Designing a minibinder against an Actinomycetes ammonia monooxygenase

The site on this Actinomycetes ammonia monooxygenase is built largely from loops, where a tryptophan, a methionine and cysteines lie among charged side chains and backbone polar groups. A binder has to cover the greasy parts without leaving polar atoms buried and unpaired. Here a 64-residue minibinder is mutated in search of that balance.

Target sequence: MTHLLCRACGARLTGELRPVTDADRAAAPPVRPEEPAPSVPVGTFAVDPEPFGAPYVPGPGGHRVPGGPAGCVVLHPAESLAVRRHHDGYRLAGCCARDGMQGPNLLCDACGAEVGTLRDDCWVAESGVWLDPQAVATSPTLP

Starting binder: NEKAEKFIKSFKEKPGPSISEEFIKQVLEALKKGDLKPPKPPKNMSKKDKEEILIMMKDYKENQ

In silico complex, binder last:
């Protein structure tokens, strides 16, 4: 079992989590058609090896791509977390919810450090919370 | 309006199913007004198309 800590202050951000499995993904309940499906079920996590979020940089085809941190820990958008929403409403923008395109929008509830990005808007491919590996640490450390 | 024309061009140059010109104009009008709420995506838009359009909308707002 794994939990996540704020690197700035050491506060525990999550309950106990386990790595998501293919069986977990196959058993996921259906969502309403207009809602993005969660990236992972509650109580599980994945590591996204690709860069996520801002800054958006020129890509090889001339279009922009995410240039933010790689290796974010991805959680269910409704996972119980010791975080609060960012005070800058621009970070919380979206069509029907938060698209997460304006930079981190979640703060450590204990110290206010930026720790991640909630993305649950109708434009988002899969909903989730992306926790920045430079802002959070896993306990125990992943291999 | 140079930014608006670049936005429309980027949208039309993306591969995949055609998106109506009226929808593109609707998105652009919302962005020009400074609304934080663009219109909802069309039904049946692929996950890949949604991600690409999100990036284009962000690019437009940052370059205003």
């Amino acid at each position: 079992m794994t939990h996540l800590l704020c690197r700035a202050c050491g506060a525990r951000l999550t309950g106990e989590l386990r790595p998501v499995t293919d069986a977990d993904r196959a058993a996921a309940p259906p969502v309403r058609p207009e809602e993005p499906a969660p990236s992972v079920p509650v109580g599980t996590f994945a590591v996204d090896p690709e860069p996520f979020g801002a800054p958006y940089v020129p890509g090889p085809g001339g279009h922009r791509v995410p240039g933010g941190p790689a290796g974010c820990v991805v959680l269910h958008p409704a996972e119980s977390l010791a975080v609060r929403r960012h005070h800058d409403g621009y970070r919380l923008a979206g069509c029907c919810a938060r698209d997460g395109m304006q930079g981190p929008n979640l703060l450590c509830d204990a110290c206010g450090a930026e720790v991640g990005t909630l993305r649950d808007d109708c434009w988002v491919a899969e909903s989730g919370v992306w926790l920045d590996p430079q802002a959070v640490a896993t306990s125990p450390t992943l291999p | 309006n140079e930014k608006a024309e670049k936005f429309i061009k980027s949208f039309k140059e993306k591969p995949g199913p055609s998106i109506s010109e009226e929808f593109i104009k609707q998105v652009l009008e919302a962005l020009k007004k400074g609304d934080l709420k663009p219109p909802k995506p069309p039904k049946n838009m692929s996950k890949k198309d949604k991600e690409e359009i999100l990036i284009m909308m962000k690019d437009y707002k940052e370059n205003q």

Every structure and outcome below is a computational prediction of the interface, not a lab result. Mutations are always on the binder and come in pairs, so their individual effects can only be inferred.

Design 1. The mutations are K to N at position 37 and E to Q at position 51. Loop residue K37 grazes the target's G94 and C95, while E51, in helix 3, forms a salt bridge with target R119. Predicted affinity falls below that of the starting design, which stays the running best. N37 settles against G94 and C95, but Q51 only brushes target W123. Losing the charge pair is the likeliest cost.

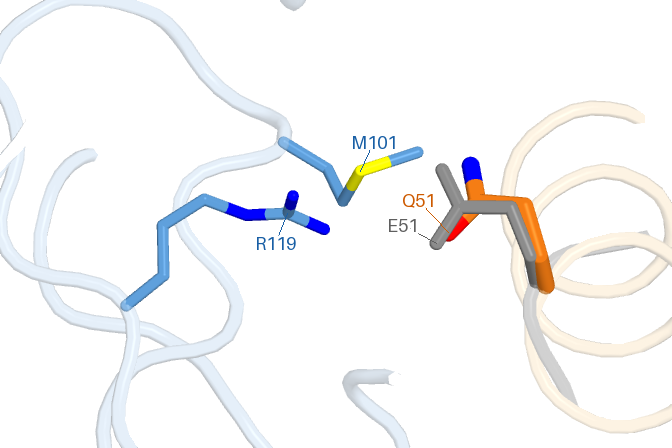
E to Q at position 51 near target M101 and R119, with the old side chain gray, the new one orange and target residues blue. Only one of the repeated predictions is pictured each time, with dashes for its possible hydrogen bonds; the text follows the consensus of the predictions, so the two can differ.

Design 2. This one has K to R at position 47 and L to Y at position 54, both in helix 3. K47 lies against target A125 and pairs with E126; L54 sits on target D99, M101 and W123. Modelled affinity drops sharply, and no reliable bound arrangement emerges. Arginine keeps the charge, so suspicion falls more on tyrosine, which may be too large for leucine's spot.

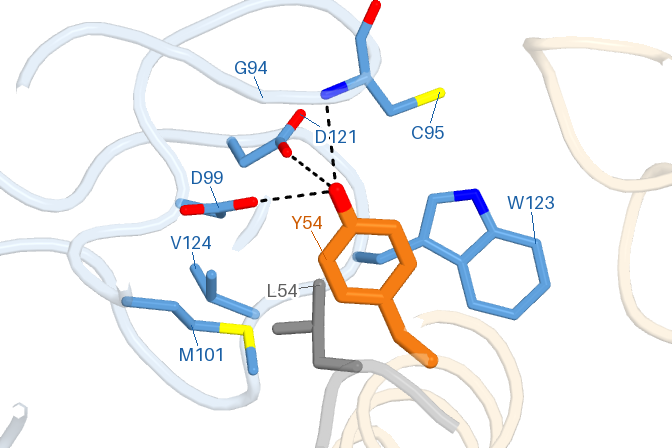
L to Y at position 54, with target G94, C95, D99, M101, D121, W123 and V124.

Design 3. Next come K to Q at position 25 and K to P at position 47. K25, in helix 2, has no consistent target contact, and K47 touches target A125 and E126. Predicted binding improves, making this the running best. Q25 stays off the interface, and P47 keeps the A125 contact without the salt bridge, while binder M45 leaves target W123. Proline is often comfortable at the start of a helix and may steady helix 3.

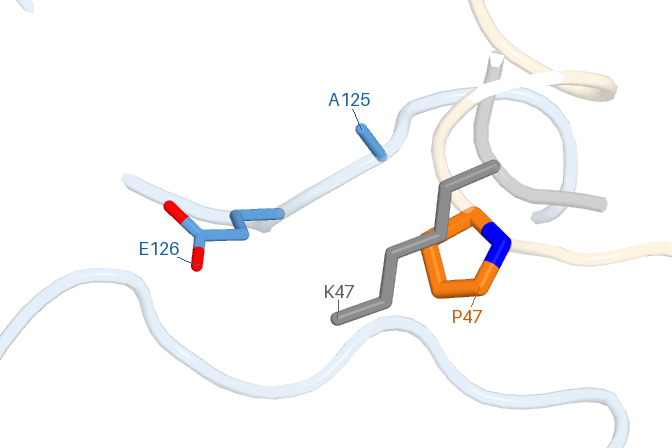
K to P at position 47, beside target A125 and E126.

Design 4. The changes are F to L at position 7, in helix 1, and I to R at position 24, in helix 2. Neither original residue touches the target consistently. The pair is expected to weaken binding greatly and is dropped. L7 now meets target F52 and P66, while R24 finds no partner. A previously uninvolved residue reaching the target suggests a shifted pose, perhaps because the original hydrophobic residues support the binder's fold.

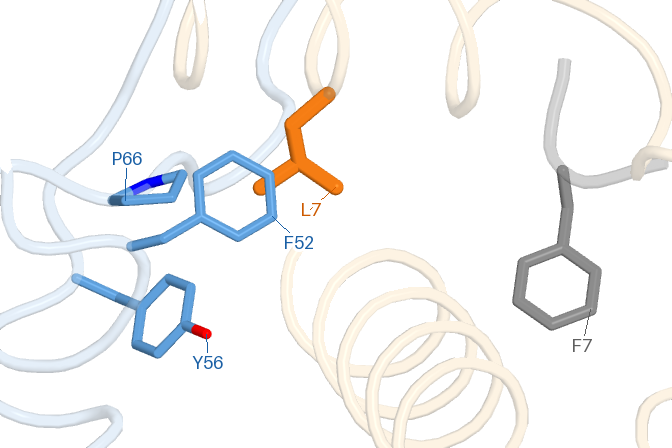
F to L at position 7, with the old binder laid onto the new pose near target F52, Y56 and P66.

Design 5. Here we have P to A at position 15 and D to S at position 59. P15, in helix 1, is off the interface; D59, in helix 3, packs against target R64 and forms a salt bridge with it. Predicted affinity rises, and both mutations join the running best. Neither new residue holds a steady contact, so this salt bridge appears dispensable. Alanine may suit helix 1 better than proline, though the contacts do not explain the gain.

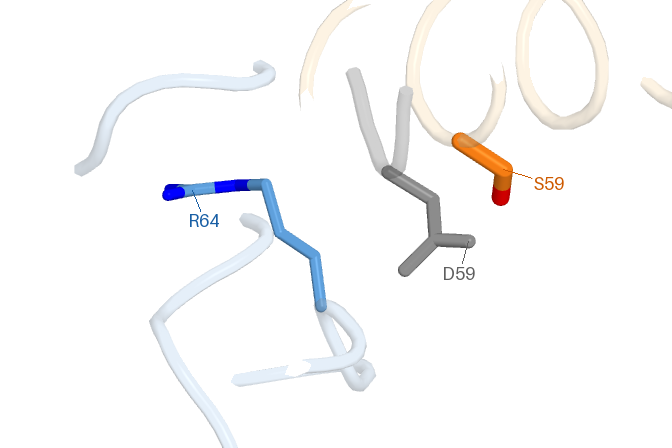
D to S at position 59, next to target R64.

Design 6. The mutations are Y to F at position 60 and K to I at position 61, helix 3 residues without lasting target contacts. Computed affinity increases, giving a new running best. F60 and I61 also stay clear of the target, but binder K37 gains a hydrogen bond to the backbone of target C95, and binder E62 pairs with target R64. The benefit seems indirect, possibly a change in how the helix sits.

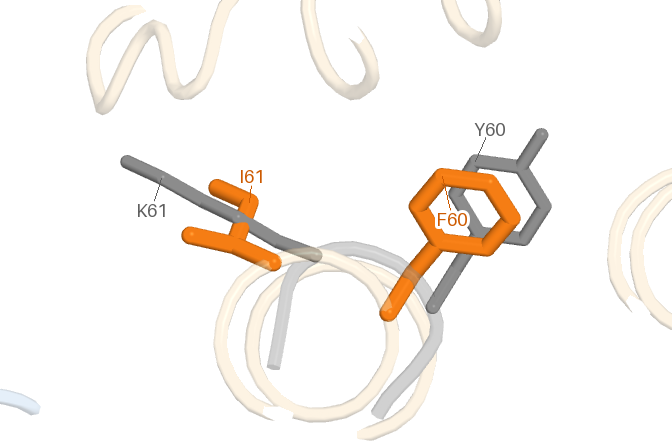
Y to F at position 60 and K to I at position 61, with no target residue close enough to draw.

Design 7. This design takes K to I at position 14, in helix 1, and M to L at position 56, in helix 3. Both start without a steady target contact. Binding is predicted to improve, and both mutations are carried forward. The new side chains remain off the interface, while binder K58 picks up packing against target Y56 and binder K37 loses its hydrogen bond to C95. Better packing within the binder is a plausible but untested explanation.

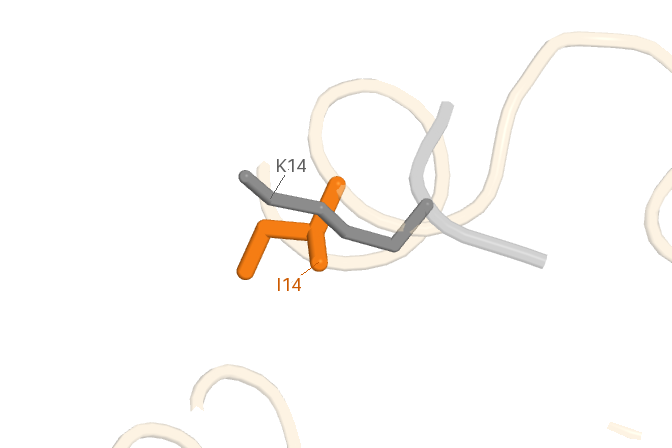
K to I at position 14, with no target residue near enough to show.

Design 8. Now try L to Q at position 54 and K to E at position 58. L54 covers target D99, M101, W123 and V124. K58 lies along target Y56 and M101, hydrogen bonding to the M101 backbone and to Q102. The pair is expected to weaken binding severely and is not kept.

Q54 loses D99 and M101, E58 trades lysine's hydrogen bonds for one to Y56, and both touch target F52. Binder E51 also loses target R119, and binder L36 leaves target Y90 and A93. Making a hydrophobic anchor polar while reversing a nearby charge probably displaces the helix.

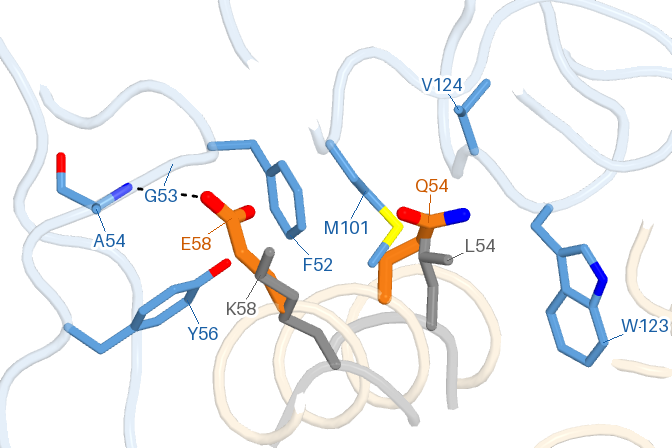
L to Q at position 54 and K to E at position 58, with target F52, G53, A54, Y56, M101, W123 and V124.

Design 9. The loop gets K to M at position 40 and P to F at position 41. K40 rests on target C95, and P41 on target C122 and W123. Predicted affinity is far below the running best, with no trustworthy pose to inspect. Replacing proline frees the backbone and adds bulk, which could disturb the neighbouring hydrogen bond from binder P39's backbone to W123.

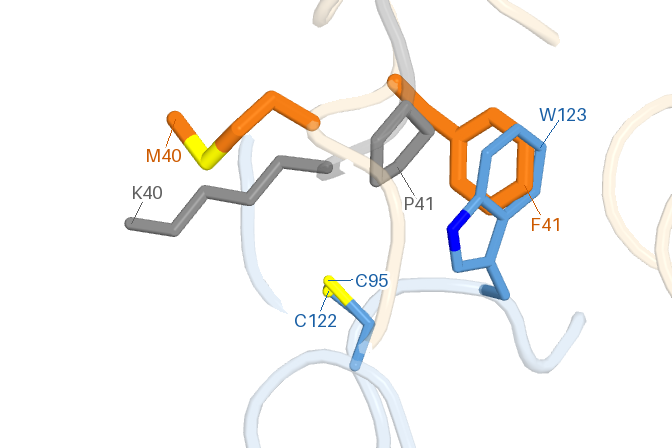
K to M at position 40 and P to F at position 41, laid onto the earlier design's pose beside target C95, C122 and W123.

Design 10. These mutations are P to Y at position 47 and S to D at position 59. P47 contacts target A125, and S59 only skims target R64. Modelled affinity decreases steeply, so neither is adopted. Y47 still touches A125 and D59 regains its salt bridge, but binder E62 loses R64 and binder K58 loses target Y56. One salt bridge thus replaces another, and giving up proline may unsettle the helix.

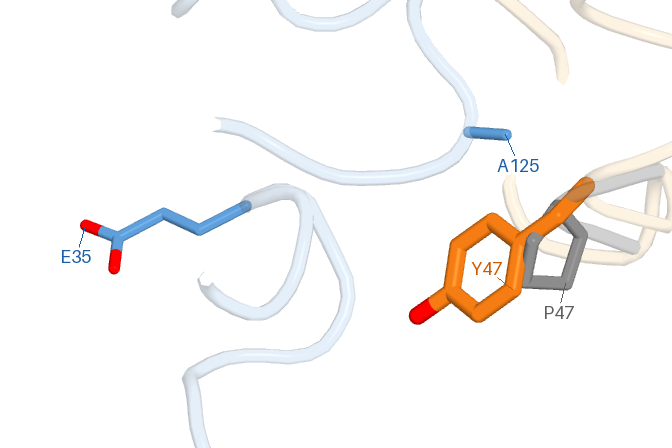
P to Y at position 47, near target E35 and A125.

Design 11. Helix 3 receives I to T at position 55 and M to I at position 57. I55 lightly touches target R64 and M101, while M57 lies against target W123. Predicted binding is impaired, and the running best stands. T55 packs against R64, but I57 no longer holds W123, and binder L36 loses target Y90 and A93. Isoleucine may lack methionine's reach, and both replacements are beta-branched, which helices tend to disfavor.

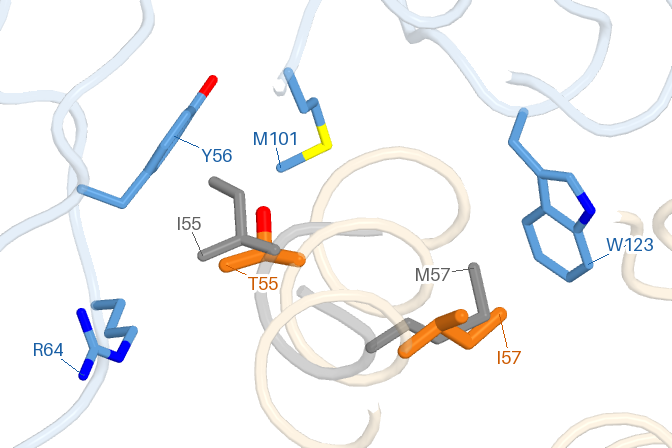
I to T at position 55 and M to I at position 57, with target Y56, R64, M101 and W123.

Design 12. The pair is F to I at position 23, in helix 2, and I to L at position 53, in helix 3. Both original residues press against target W123. This is expected to weaken binding and is set aside. L53 keeps that contact but I23 does not; binder I55 gains target R64 while binder K58 loses target Y56. The smaller residue at 23 probably leaves the tryptophan less well enclosed.

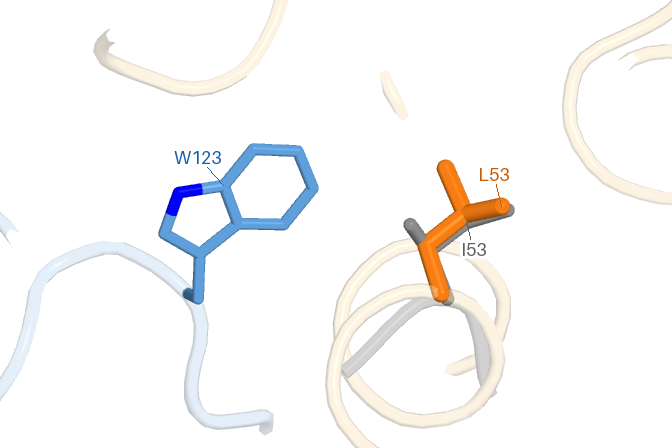
I to L at position 53, beside target W123.

Design 13. Next are E to W at position 51 and L to M at position 54. E51 pairs with target R119, touches target A125 and hydrogen bonds to its backbone. L54 spans target D99, M101, W123 and V124. Predicted affinity is greatly diminished, and the design is discarded. M54 keeps the same neighbours, whereas W51 merely leans on R119. The lost polar bonds look like the main cause, consistent with design 1, although methionine's flexibility may contribute.

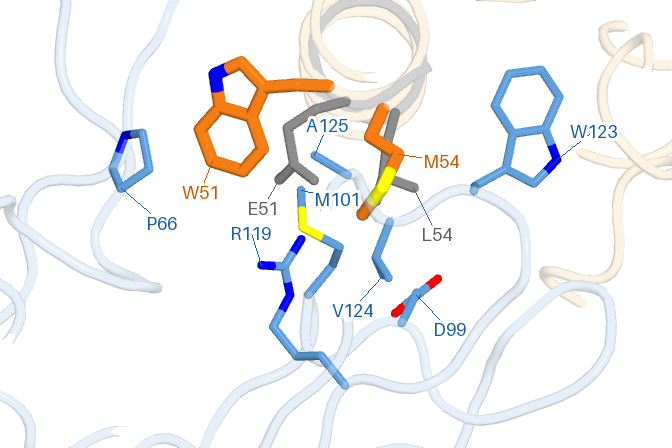
E to W at position 51 and L to M at position 54, with target P66, D99, M101, R119, W123, V124 and A125.

Design 14. This one makes P to W at position 47 and M to W at position 57, where the old residues touch target A125 and W123 respectively. Computed affinity falls far short of the running best. W47 stays on A125, but W57 has no steady contact. Binder K37, P38 and M45 gain contacts, yet binder K50 loses its hydrogen bond to the target C122 backbone, L36 leaves target A93, and K58 leaves target Y56. The added bulk seems to rearrange the interface.

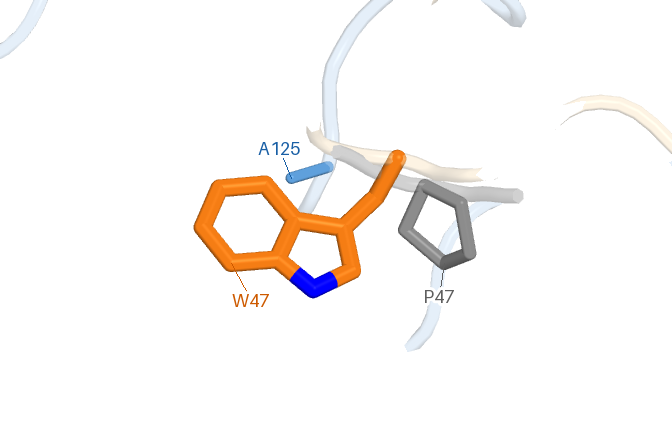
P to W at position 47, next to target A125.

Design 15. The mutations are F to W at position 23 and L to F at position 36. F23 contacts target W123, and loop residue L36 nestles against target Y90 and A93. Binding is predicted to suffer, so the running best is unchanged. W23 holds W123, but F36 leaves leucine's partners and only grazes target G94 and D99. Binder K37 regains its bond to the target C95 backbone, while binder K58 loses target Y56. The ring at 36 may fit poorly where leucine sits.

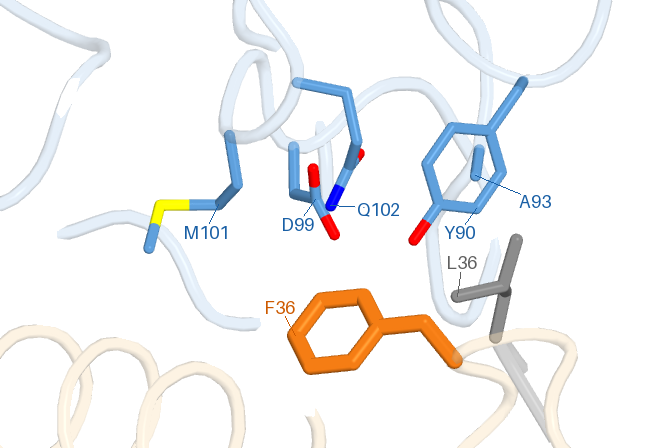
L to F at position 36, with target Y90, A93, D99, M101 and Q102.

Design 16. Here the changes are K to W at position 40 and K to E at position 50. K40 touches target C95; K50 lies on target W123 and hydrogen bonds to the C122 backbone. The pair is expected to weaken binding drastically and is dropped, with no dependable pose found. Glutamate cannot donate a hydrogen bond to a backbone carbonyl as lysine can. Position 40 may matter too, since design 9 also replaces it and loses its pose.

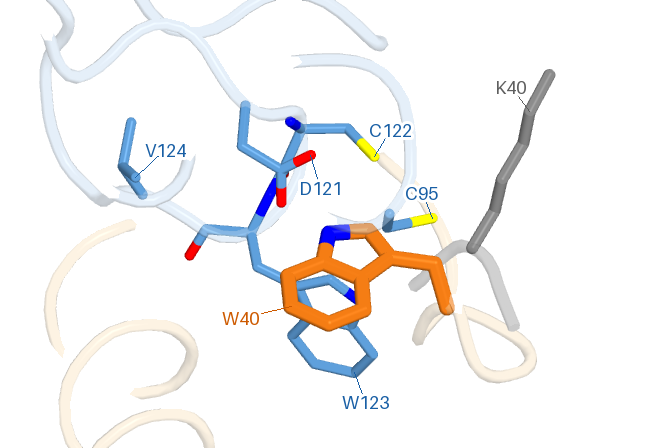
K to W at position 40, laid onto the earlier design's pose near target C95, D121, C122, W123 and V124.

Design 17. This design has K to G at position 50 and K to F at position 58. K50 engages target C122 and W123, and K58 engages target Y56, M101 and Q102. Predicted affinity is lower than the running best. G50 scarcely reaches W123, and F58 keeps the packing on Y56 and M101, but the hydrogen bonds of both lysines are gone. Binder L36 gains a backbone hydrogen bond with target G94, and K40 and M45 add packing, apparently too little to compensate.

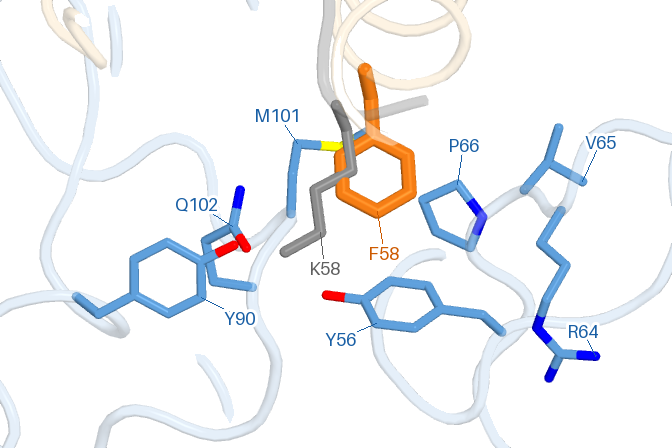
K to F at position 58, with target Y56, R64, V65, P66, Y90, M101 and Q102.

The overall best is design 7, which combines the mutations from designs 3, 5, 6 and 7. Its interface is modelled with confidence, and its predicted binding is far better than that of the start.

Final binder: NEKAEKFIKSFKEIAGPSISEEFIQQVLEALKKGDLKPPKPPKNMSPKDKEEILILMKSFIENQ

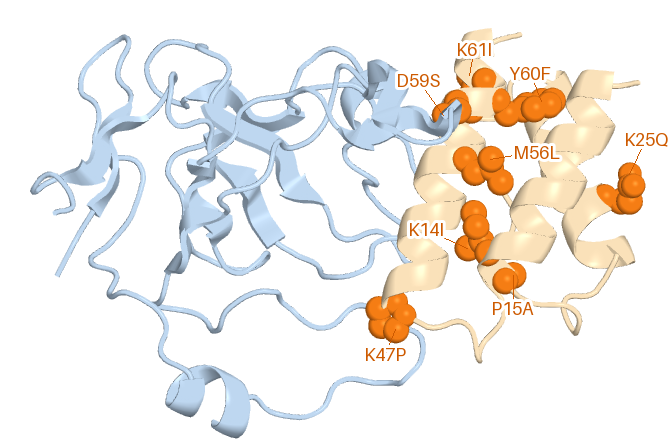
The whole final complex, with the target pale blue, the binder pale orange and side chains that differ from the start as orange spheres.

The predictions favor a binder that encloses target W123 with closely fitted hydrophobic groups: F23, P41, I53, L54 and M57, plus the carbon chain of K50. Binder L54 also reaches target D99, M101 and V124, and L36 covers target Y90 and A93. The proline-rich loop from 37 to 41 follows target C95, C122 and W123, with a backbone hydrogen bond from P39.

Around that core, the models favor hydrogen-bond-donating lysines at binder 50 and 58, for the target C122 backbone and for target M101 and Q102. They also favor glutamate at 51 for target R119 and A125, glutamate at 62 for target R64, and proline at 47. Salt bridges from 47 and 59 appear unnecessary, and the gains come with mutations at the rim or off the interface that may shape the binder itself.

On these paired results, the things to avoid are new bulky aromatics at the interface, removing or reversing the charges at 50, 51 and 58, replacing L54 or the loop residues at 40 and 41, and assuming that hydrophobic residues such as F7 and I24 are free to change because they do not touch the target.